A tyrosine in a surface loop, ringed by the binder's aromatic side chains, marks the site on this target, a DUF2442 domain-containing protein from the PVC group. The structures here are computed, and each rise or fall in binding is a prediction that no measurement has confirmed.

Target: MDKLHDIEAVSFEGDCMRLVVDGTEHVFALQGISIRLLHASPEQRTNYEVSPSGYGIHWPAIDEDLSIDALLGVHHDLPRRASRATDPAR

Starting binder, 69 residues: MSLIEKLFLPLIKYFQFLEVNGEWYRFMEKNGKFYIRRIGENRSPSREMTEEEIEYYLDYFILMYKALQ

Predicted complex (target, then binder):
């Protein structure tokens, strides 16, 4: 299966998260992307799972998920499908 | 496990995340059941998927796979 991203590093310093995605370093202020990660302990922050495809990261201890493309502002336009009730929540 | 579920399982284990109509979702399998949630700004609790929903999102995974080829 095709891999979208190669996630080479995930680390935290202070209120920032550092990612190395496809060989490029990105630094994000946690306040702007995840309050759960902002307030998480170092142990909770390091307990993460990168998807095999490189699409996203899951933190089981704090039940948080981040999409790599959403963080980078990239969207994959797929062909439209007619659908009415696909909202999984609420 | 139905045929639809057998096709869906390897896709969600590899990709785990999918963008549909501007919203990102994460999928999970536990004990033969499938779960979905929205992530990010409109975050939702995980909930069990119906067979109809599995078929719907399976179609999107197939479209995404073809687009990546």
């Amino acid at each position: 299966m095709d891999k979208l991203h190669d996630i080479e590093a995930v680390s935290f310093e202070g209120d920032c998260m550092r990612l190395v995605v496809d060989g490029t370093e990105h630094v994000f202020a946690l306040q702007g992307i995840s309050i759960r990660l902002l307030h998480a302990s170092p142990e909770q922050r390091t307990n993460y799972e990168v998807s095999p495809s490189g699409y996203g990261i899951h933190w089981p201890a704090i039940d948080e998920d981040l999409s790599i493309d959403a963080l980078l502002g990239v969207h994959h336009d797929l062909p439209r499908r007619a659908s009415r009730a696909t909202d999984p929540a609420r | 496990m139905s045929l639809i579920e057998k096709l869906f399982l390897p896709l969600i284990k590899y990709f785990q995340f999918l963008e549909v109509n501007g919203e990102w979702y994460r999928f999970m399998e536990k004990n033969g059941k499938f779960y979905i949630r929205r992530i990010g700004e409109n975050r939702s609790p995980s909930r069990e998927m119906t067979e109809e929903e599995i078929e719907y999102y399976l179609d999107y995974f197939i479209l995404m796979y073809k687009a990546l080829q």

That tyrosine is the target's Tyr55. Each variant mutates the binder and is compared with the working design, the best one so far.

## Tyr57Phe

The binder's Tyr57, in its second helix, grazes the target's Pro88. What happens without its hydroxyl?

Result: Tyr57Phe is predicted to be neutral and is not kept. The phenylalanine makes no lasting contact, so the hydroxyl probably contributes little.

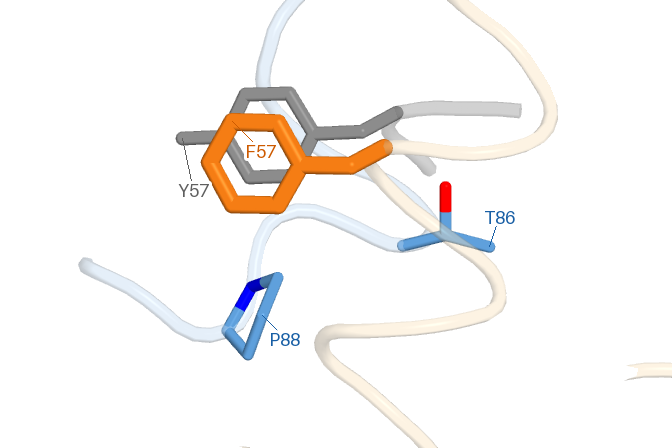
Tyr57Phe near Thr86 and Pro88, with the old side chain in gray, the new one in orange and target residues in blue. The close-ups each come from a single predicted structure, whose polar contacts are dashed; the text counts only contacts that most of the models share.

## Arg26Met

Arg26, on the binder's second strand, lies against the target's His58 and Asp65 and forms a salt bridge with the aspartate. How does an uncharged methionine compare?

Result: Computed binding goes down, and Arg26 stays. The variant cannot be placed reliably on the target, but losing the charge pair is a likely cause.

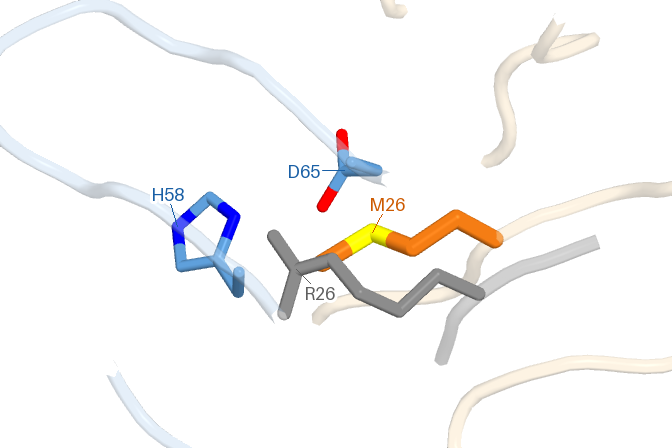
Arg26Met with the target's His58 and Asp65.

## Tyr56Met

Tyr56, in the binder's second helix, only brushes the target's Thr86. What does a flexible methionine do here?

Result: The modelled interaction hardly changes, so the tyrosine remains. Met56 finds no regular partner, and there was apparently little to lose.

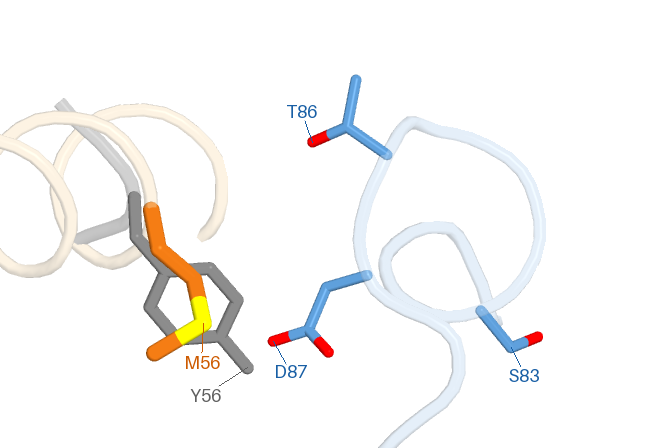
Tyr56Met beside the target's Ser83, Thr86 and Asp87.

## Trp24Tyr

The binder's Trp24, on the second strand, rests on the target's Tyr55, Ser67 and Asp69. How does a smaller ring fare?

Result: Computed binding goes up, and Trp24Tyr enters the working design. Tyr24 sits against the target's Ser67 and Ala70. Elsewhere, the binder's Glu19 gains a backbone hydrogen bond to Tyr55, though it also nears the like-charged Asp69, and the binder's Leu68 reaches the target's Leu4. The smaller ring may let the surfaces settle together better.

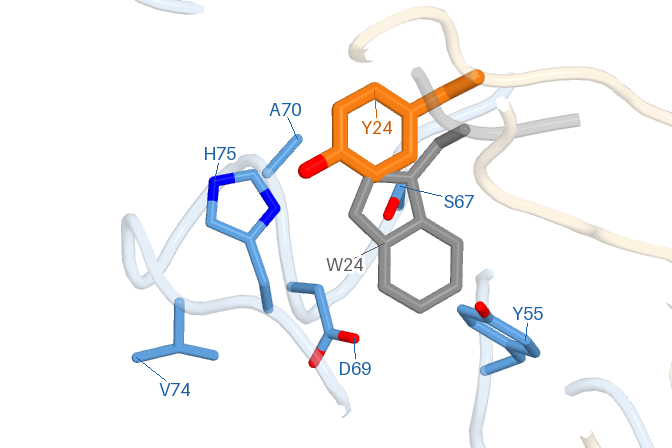
Trp24Tyr among target residues including Tyr55, Ser67, Asp69 and Ala70.

## Glu23Ile

Next door, the binder's Glu23 has no consistent contact with the target. What if it becomes a hydrophobic isoleucine?

Result: Predicted binding stays level, and the mutation is set aside. Ile23 does not engage the target either, which probably explains the indifference.

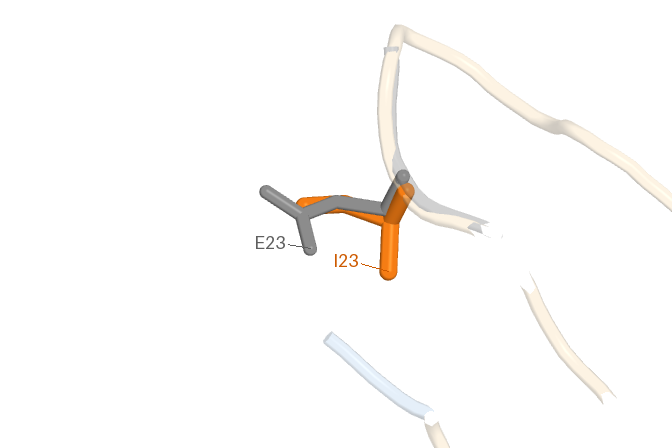
Glu23Ile, with no target residue close enough to draw.

## Tyr14Phe

Tyr14, in the binder's first helix, touches the target's Met1, Pro52 and Ser53. It hydrogen-bonds to the backbone of Asp2, while its own backbone bonds to Ser53. Does removing the hydroxyl matter?

Result: The mutation is computed to be neutral and is not adopted here. Phe14 loses the Asp2 bond but keeps the packing and the Ser53 bonds, suggesting that ring and backbone do most of the work.

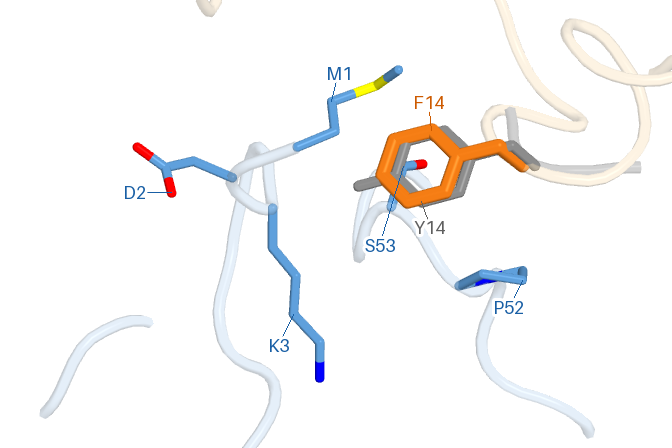
Tyr14Phe with the target's Met1, Asp2, Pro52 and Ser53.

## Glu19Trp

The binder's Glu19, on the first strand, touches and hydrogen-bonds to the target's His75, bonds to Tyr55 through its backbone, and lies near the negative Asp69. What does a large, uncharged ring do?

Result: Glu19Trp is a poorer predicted binder and is dropped. No dependable bound arrangement emerges, perhaps because the tryptophan is too bulky for this spot.

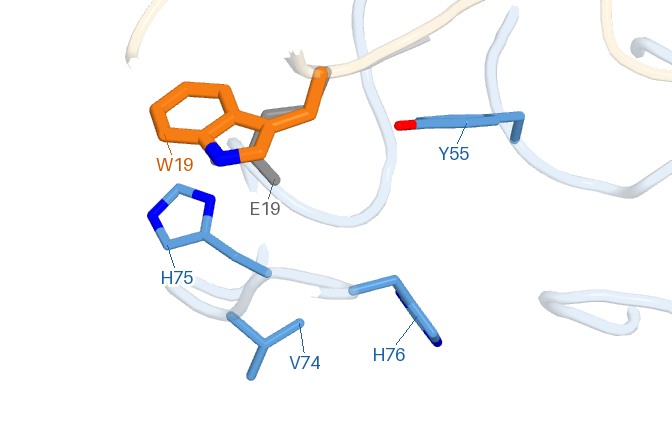
Glu19Trp near the target's Tyr55, Val74, His75 and His76.

## Phe15Val/Phe17Lys

The binder's Phe15, in the first helix, contacts the target's Ser53 and Tyr55. Phe17, on the first strand, nestles among the target's Ser51, Tyr55, Gly56, Ile57 and Asp65. What follows when valine and lysine replace them?

Result: The modelled interaction gets much weaker, and both phenylalanines stay. The complex is too uncertain to read. Stripping aromatic packing from around Tyr55 is a plausible cause, but neither mutation can be blamed alone.

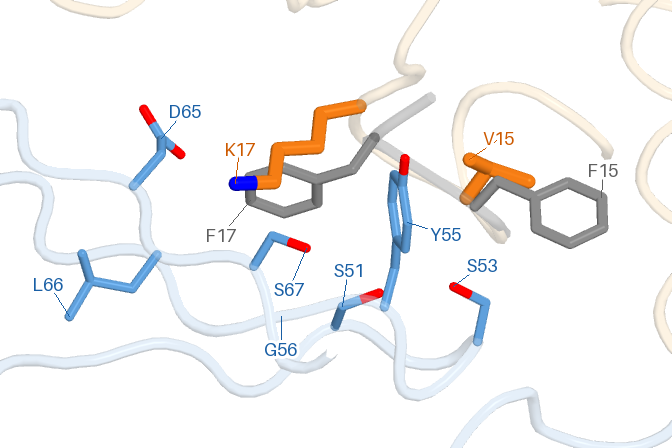
Phe15Val/Phe17Lys with target residues including Ser51, Ser53, Tyr55 and Asp65.

## Lys66Glu

Lys66, in the binder's second helix, has no stable partner on the target. Does reversing its charge have an effect?

Result: Computed binding barely moves, and the lysine is retained. Glu66 is also unpaired, so this charge seems unimportant to the interface.

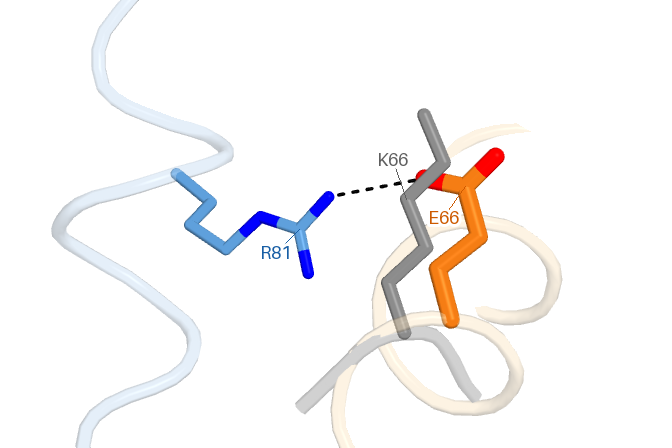
Lys66Glu near the target's Arg81.

## Ala67Phe

The neighboring Ala67 of the binder also lacks a steady contact. What comes of putting a phenylalanine there?

Result: Ala67Phe is predicted to be neutral and is left out. The ring does reach the target's Leu78, but an added contact need not bring a predicted gain.

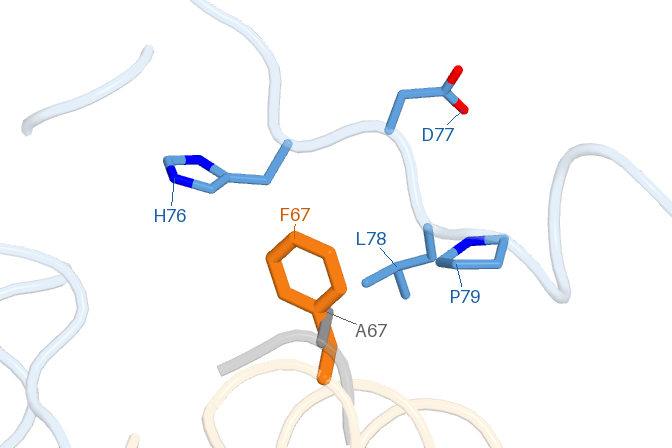
Ala67Phe beside the target's His76, Asp77, Leu78 and Pro79.

## Glu52Gln

Earlier in that helix, the binder's Glu52 makes no lasting contact with the target. What if an amide replaces its acid?

Result: The variant is an equally good predicted binder, and the working design stands. Gln52 likewise stays out of the interface.

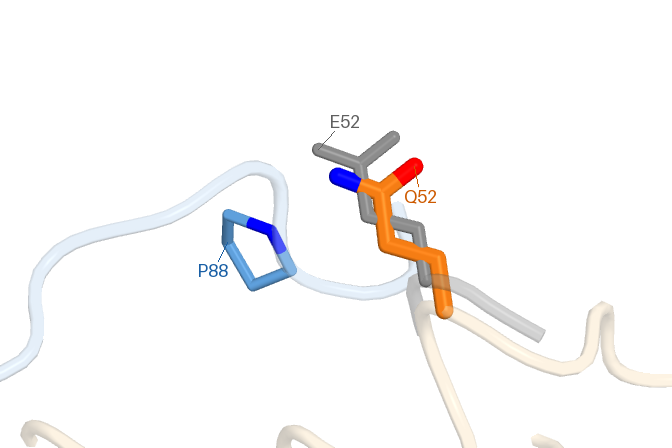
Glu52Gln near the target's Pro88.

## Glu19Gly

The binder's Glu19 meets the target's His75 with its side chain and Tyr55 with its backbone. What happens with no side chain at all?

Result: The modelled interaction holds steady, and Glu19 is kept. Glycine preserves the Tyr55 bond while shedding both the His75 contacts and the proximity of like charges at Asp69, changes that may cancel. This suggests that tryptophan's problem was bulk more than the missing glutamate.

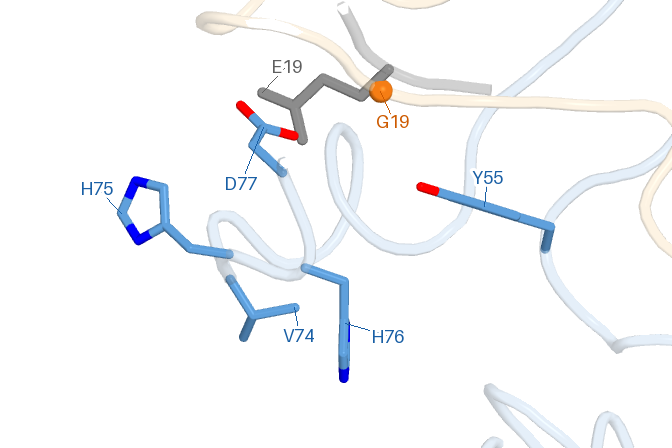
Glu19Gly with the target's Tyr55 and Val74 through Asp77.

## Arg37Val

Arg37, on the binder's third strand, forms salt bridges with the target's Asp63 and Asp65. How does valine, a good strand former, compare?

Result: The mutation is computed to be unfavorable and is discarded. Val37 has no steady hold on the target. The binder's Arg43 picks up a salt bridge with the target's Glu64, but that apparently cannot make up for the lost pairings.

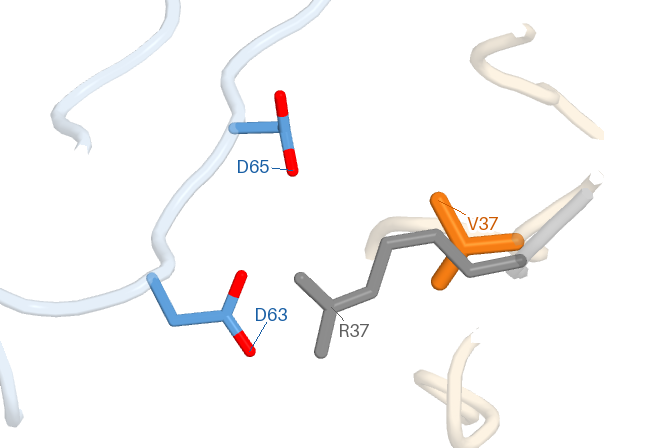
Arg37Val facing the target's Asp63 and Asp65.

## Gln16His

The binder's Gln16, in the loop between Phe15 and Phe17, leans on the target's Ser51 and Pro52. What does histidine change?

Result: Gln16His is predicted to be deleterious, so glutamine stays. His16 touches the same residues, leaving no obvious local explanation. Its neighbors may be disturbed: Phe15 loses its backbone hydrogen bond to the target's Ser53, and Phe17 loses touch with Ser51.

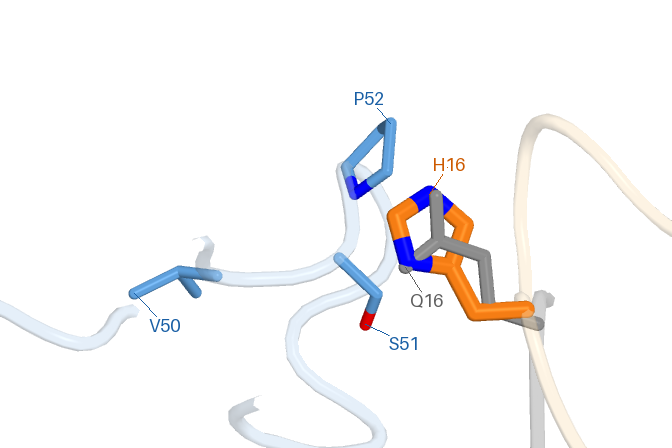
Gln16His against the target's Val50, Ser51 and Pro52.

## Asn21Gly/Tyr60Lys

Asn21, in the turn between the binder's first two strands, skims the target's Ser83. Tyr60, in the second helix, rests on the target's Leu78 and Ser83. How do glycine and lysine fare in their places?

Result: The modelled interaction gets stronger, and both mutations join the working design. Gly21 makes backbone hydrogen bonds to the target's Asp77 and Leu78, while Lys60 bonds to the backbone of Pro79 and Arg80 and lies along Arg80. The binder's Leu18, Glu19 and Val20 also gain contacts with this loop.

Glycine may let the backbones approach, and lysine's amine suits exposed carbonyl oxygens. Because the mutations arrive together, the credit cannot be divided.

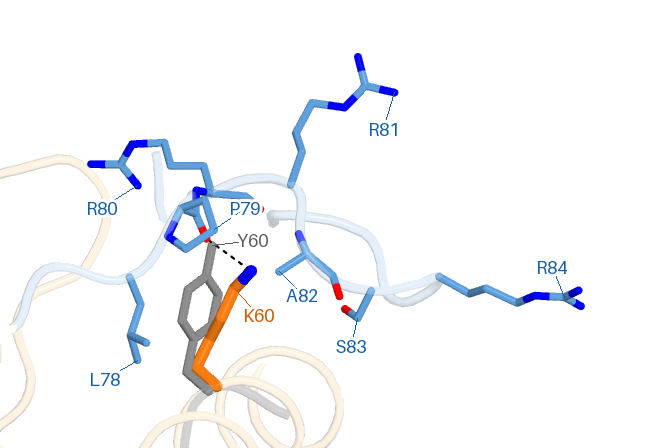
Tyr60Lys beside the target's loop from Leu78 to Arg84.

## Arg26Leu/Tyr65Trp

The binder's Arg26 still contacts the target's His58 and pairs with Asp65, while the binder's Tyr65, in the second helix, touches the target's Met1. What do leucine and tryptophan do here?

Result: Computed binding goes down sharply, and the pair is rejected. No trustworthy complex is found. As with methionine, position 26 loses its charge, which probably contributes, though the tryptophan's share is unknown.

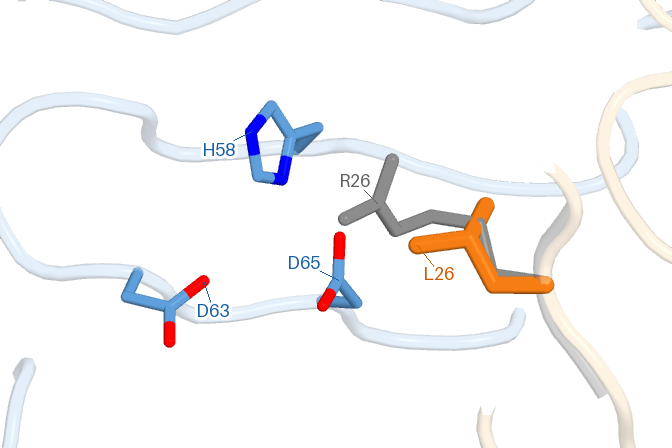
Arg26Leu with the target's His58, Asp63 and Asp65.

## Tyr14Phe in a different background

The binder's Tyr14 now hydrogen-bonds to the backbone of the target's Met1 and Asp2, alongside its packing on Met1, Pro52 and Ser53. How does phenylalanine fare with Gly21 and Lys60 present?

Result: This time Tyr14Phe is predicted to be beneficial, and it is carried forward. Phe14 lets go of Met1 and Asp2 but keeps Pro52 and the backbone bonds to Ser53. The binder's Phe15 and Leu18 gain packing on the target's Tyr55. A small shift toward that ring may help, and since the same mutation was neutral earlier, its value appears to depend on context.

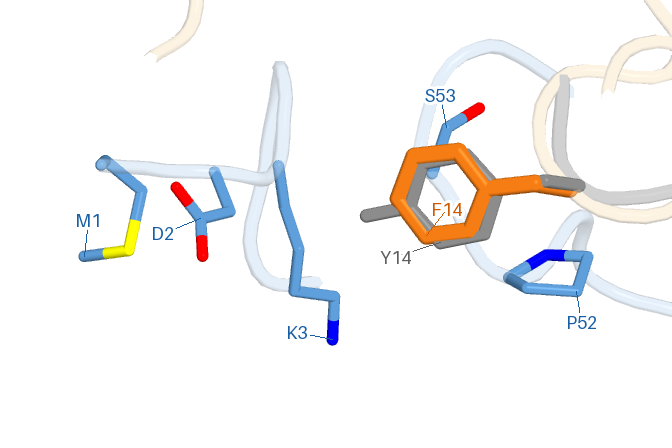
Tyr14Phe with the target's Met1, Asp2, Lys3, Pro52 and Ser53.

## What the target wants

The best design carries Tyr14Phe/Asn21Gly/Trp24Tyr/Tyr60Lys. It is a far better predicted binder than the start, with a confidently modelled interface.

Final binder: MSLIEKLFLPLIKFFQFLEVGGEYYRFMEKNGKFYIRRIGENRSPSREMTEEEIEYYLDKFILMYKALQ

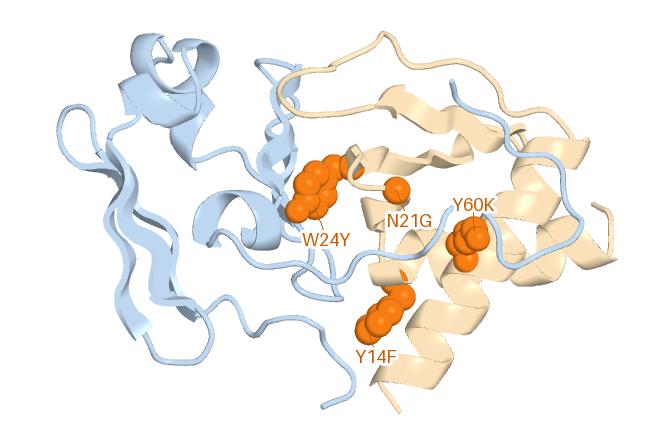
The final complex, with the target in pale blue, the binder in pale orange and side chains that differ from the start as orange spheres.

The predictions favor aromatic packing along the target's Ser51 to Ile57, supplied by the binder's Phe14, Phe15 and Phe17, with glutamine rather than histidine at 16. At binder position 24 they prefer tyrosine to tryptophan. They also favor arginines at 26 and 37, facing the target's acidic Asp63 and Asp65, and Gly21 together with Lys60 to engage the backbone from Asp77 to Arg80.

The changes to avoid, by the same predictions, are hydrophobic replacements for those arginines, a bulky ring at 19, and the joint loss of Phe15 and Phe17. The mutations tried at binder positions 23, 52, 56, 57, 66 and 67 make little computed difference, although Tyr56 and Glu23 do meet the target's Arg80 in the final model.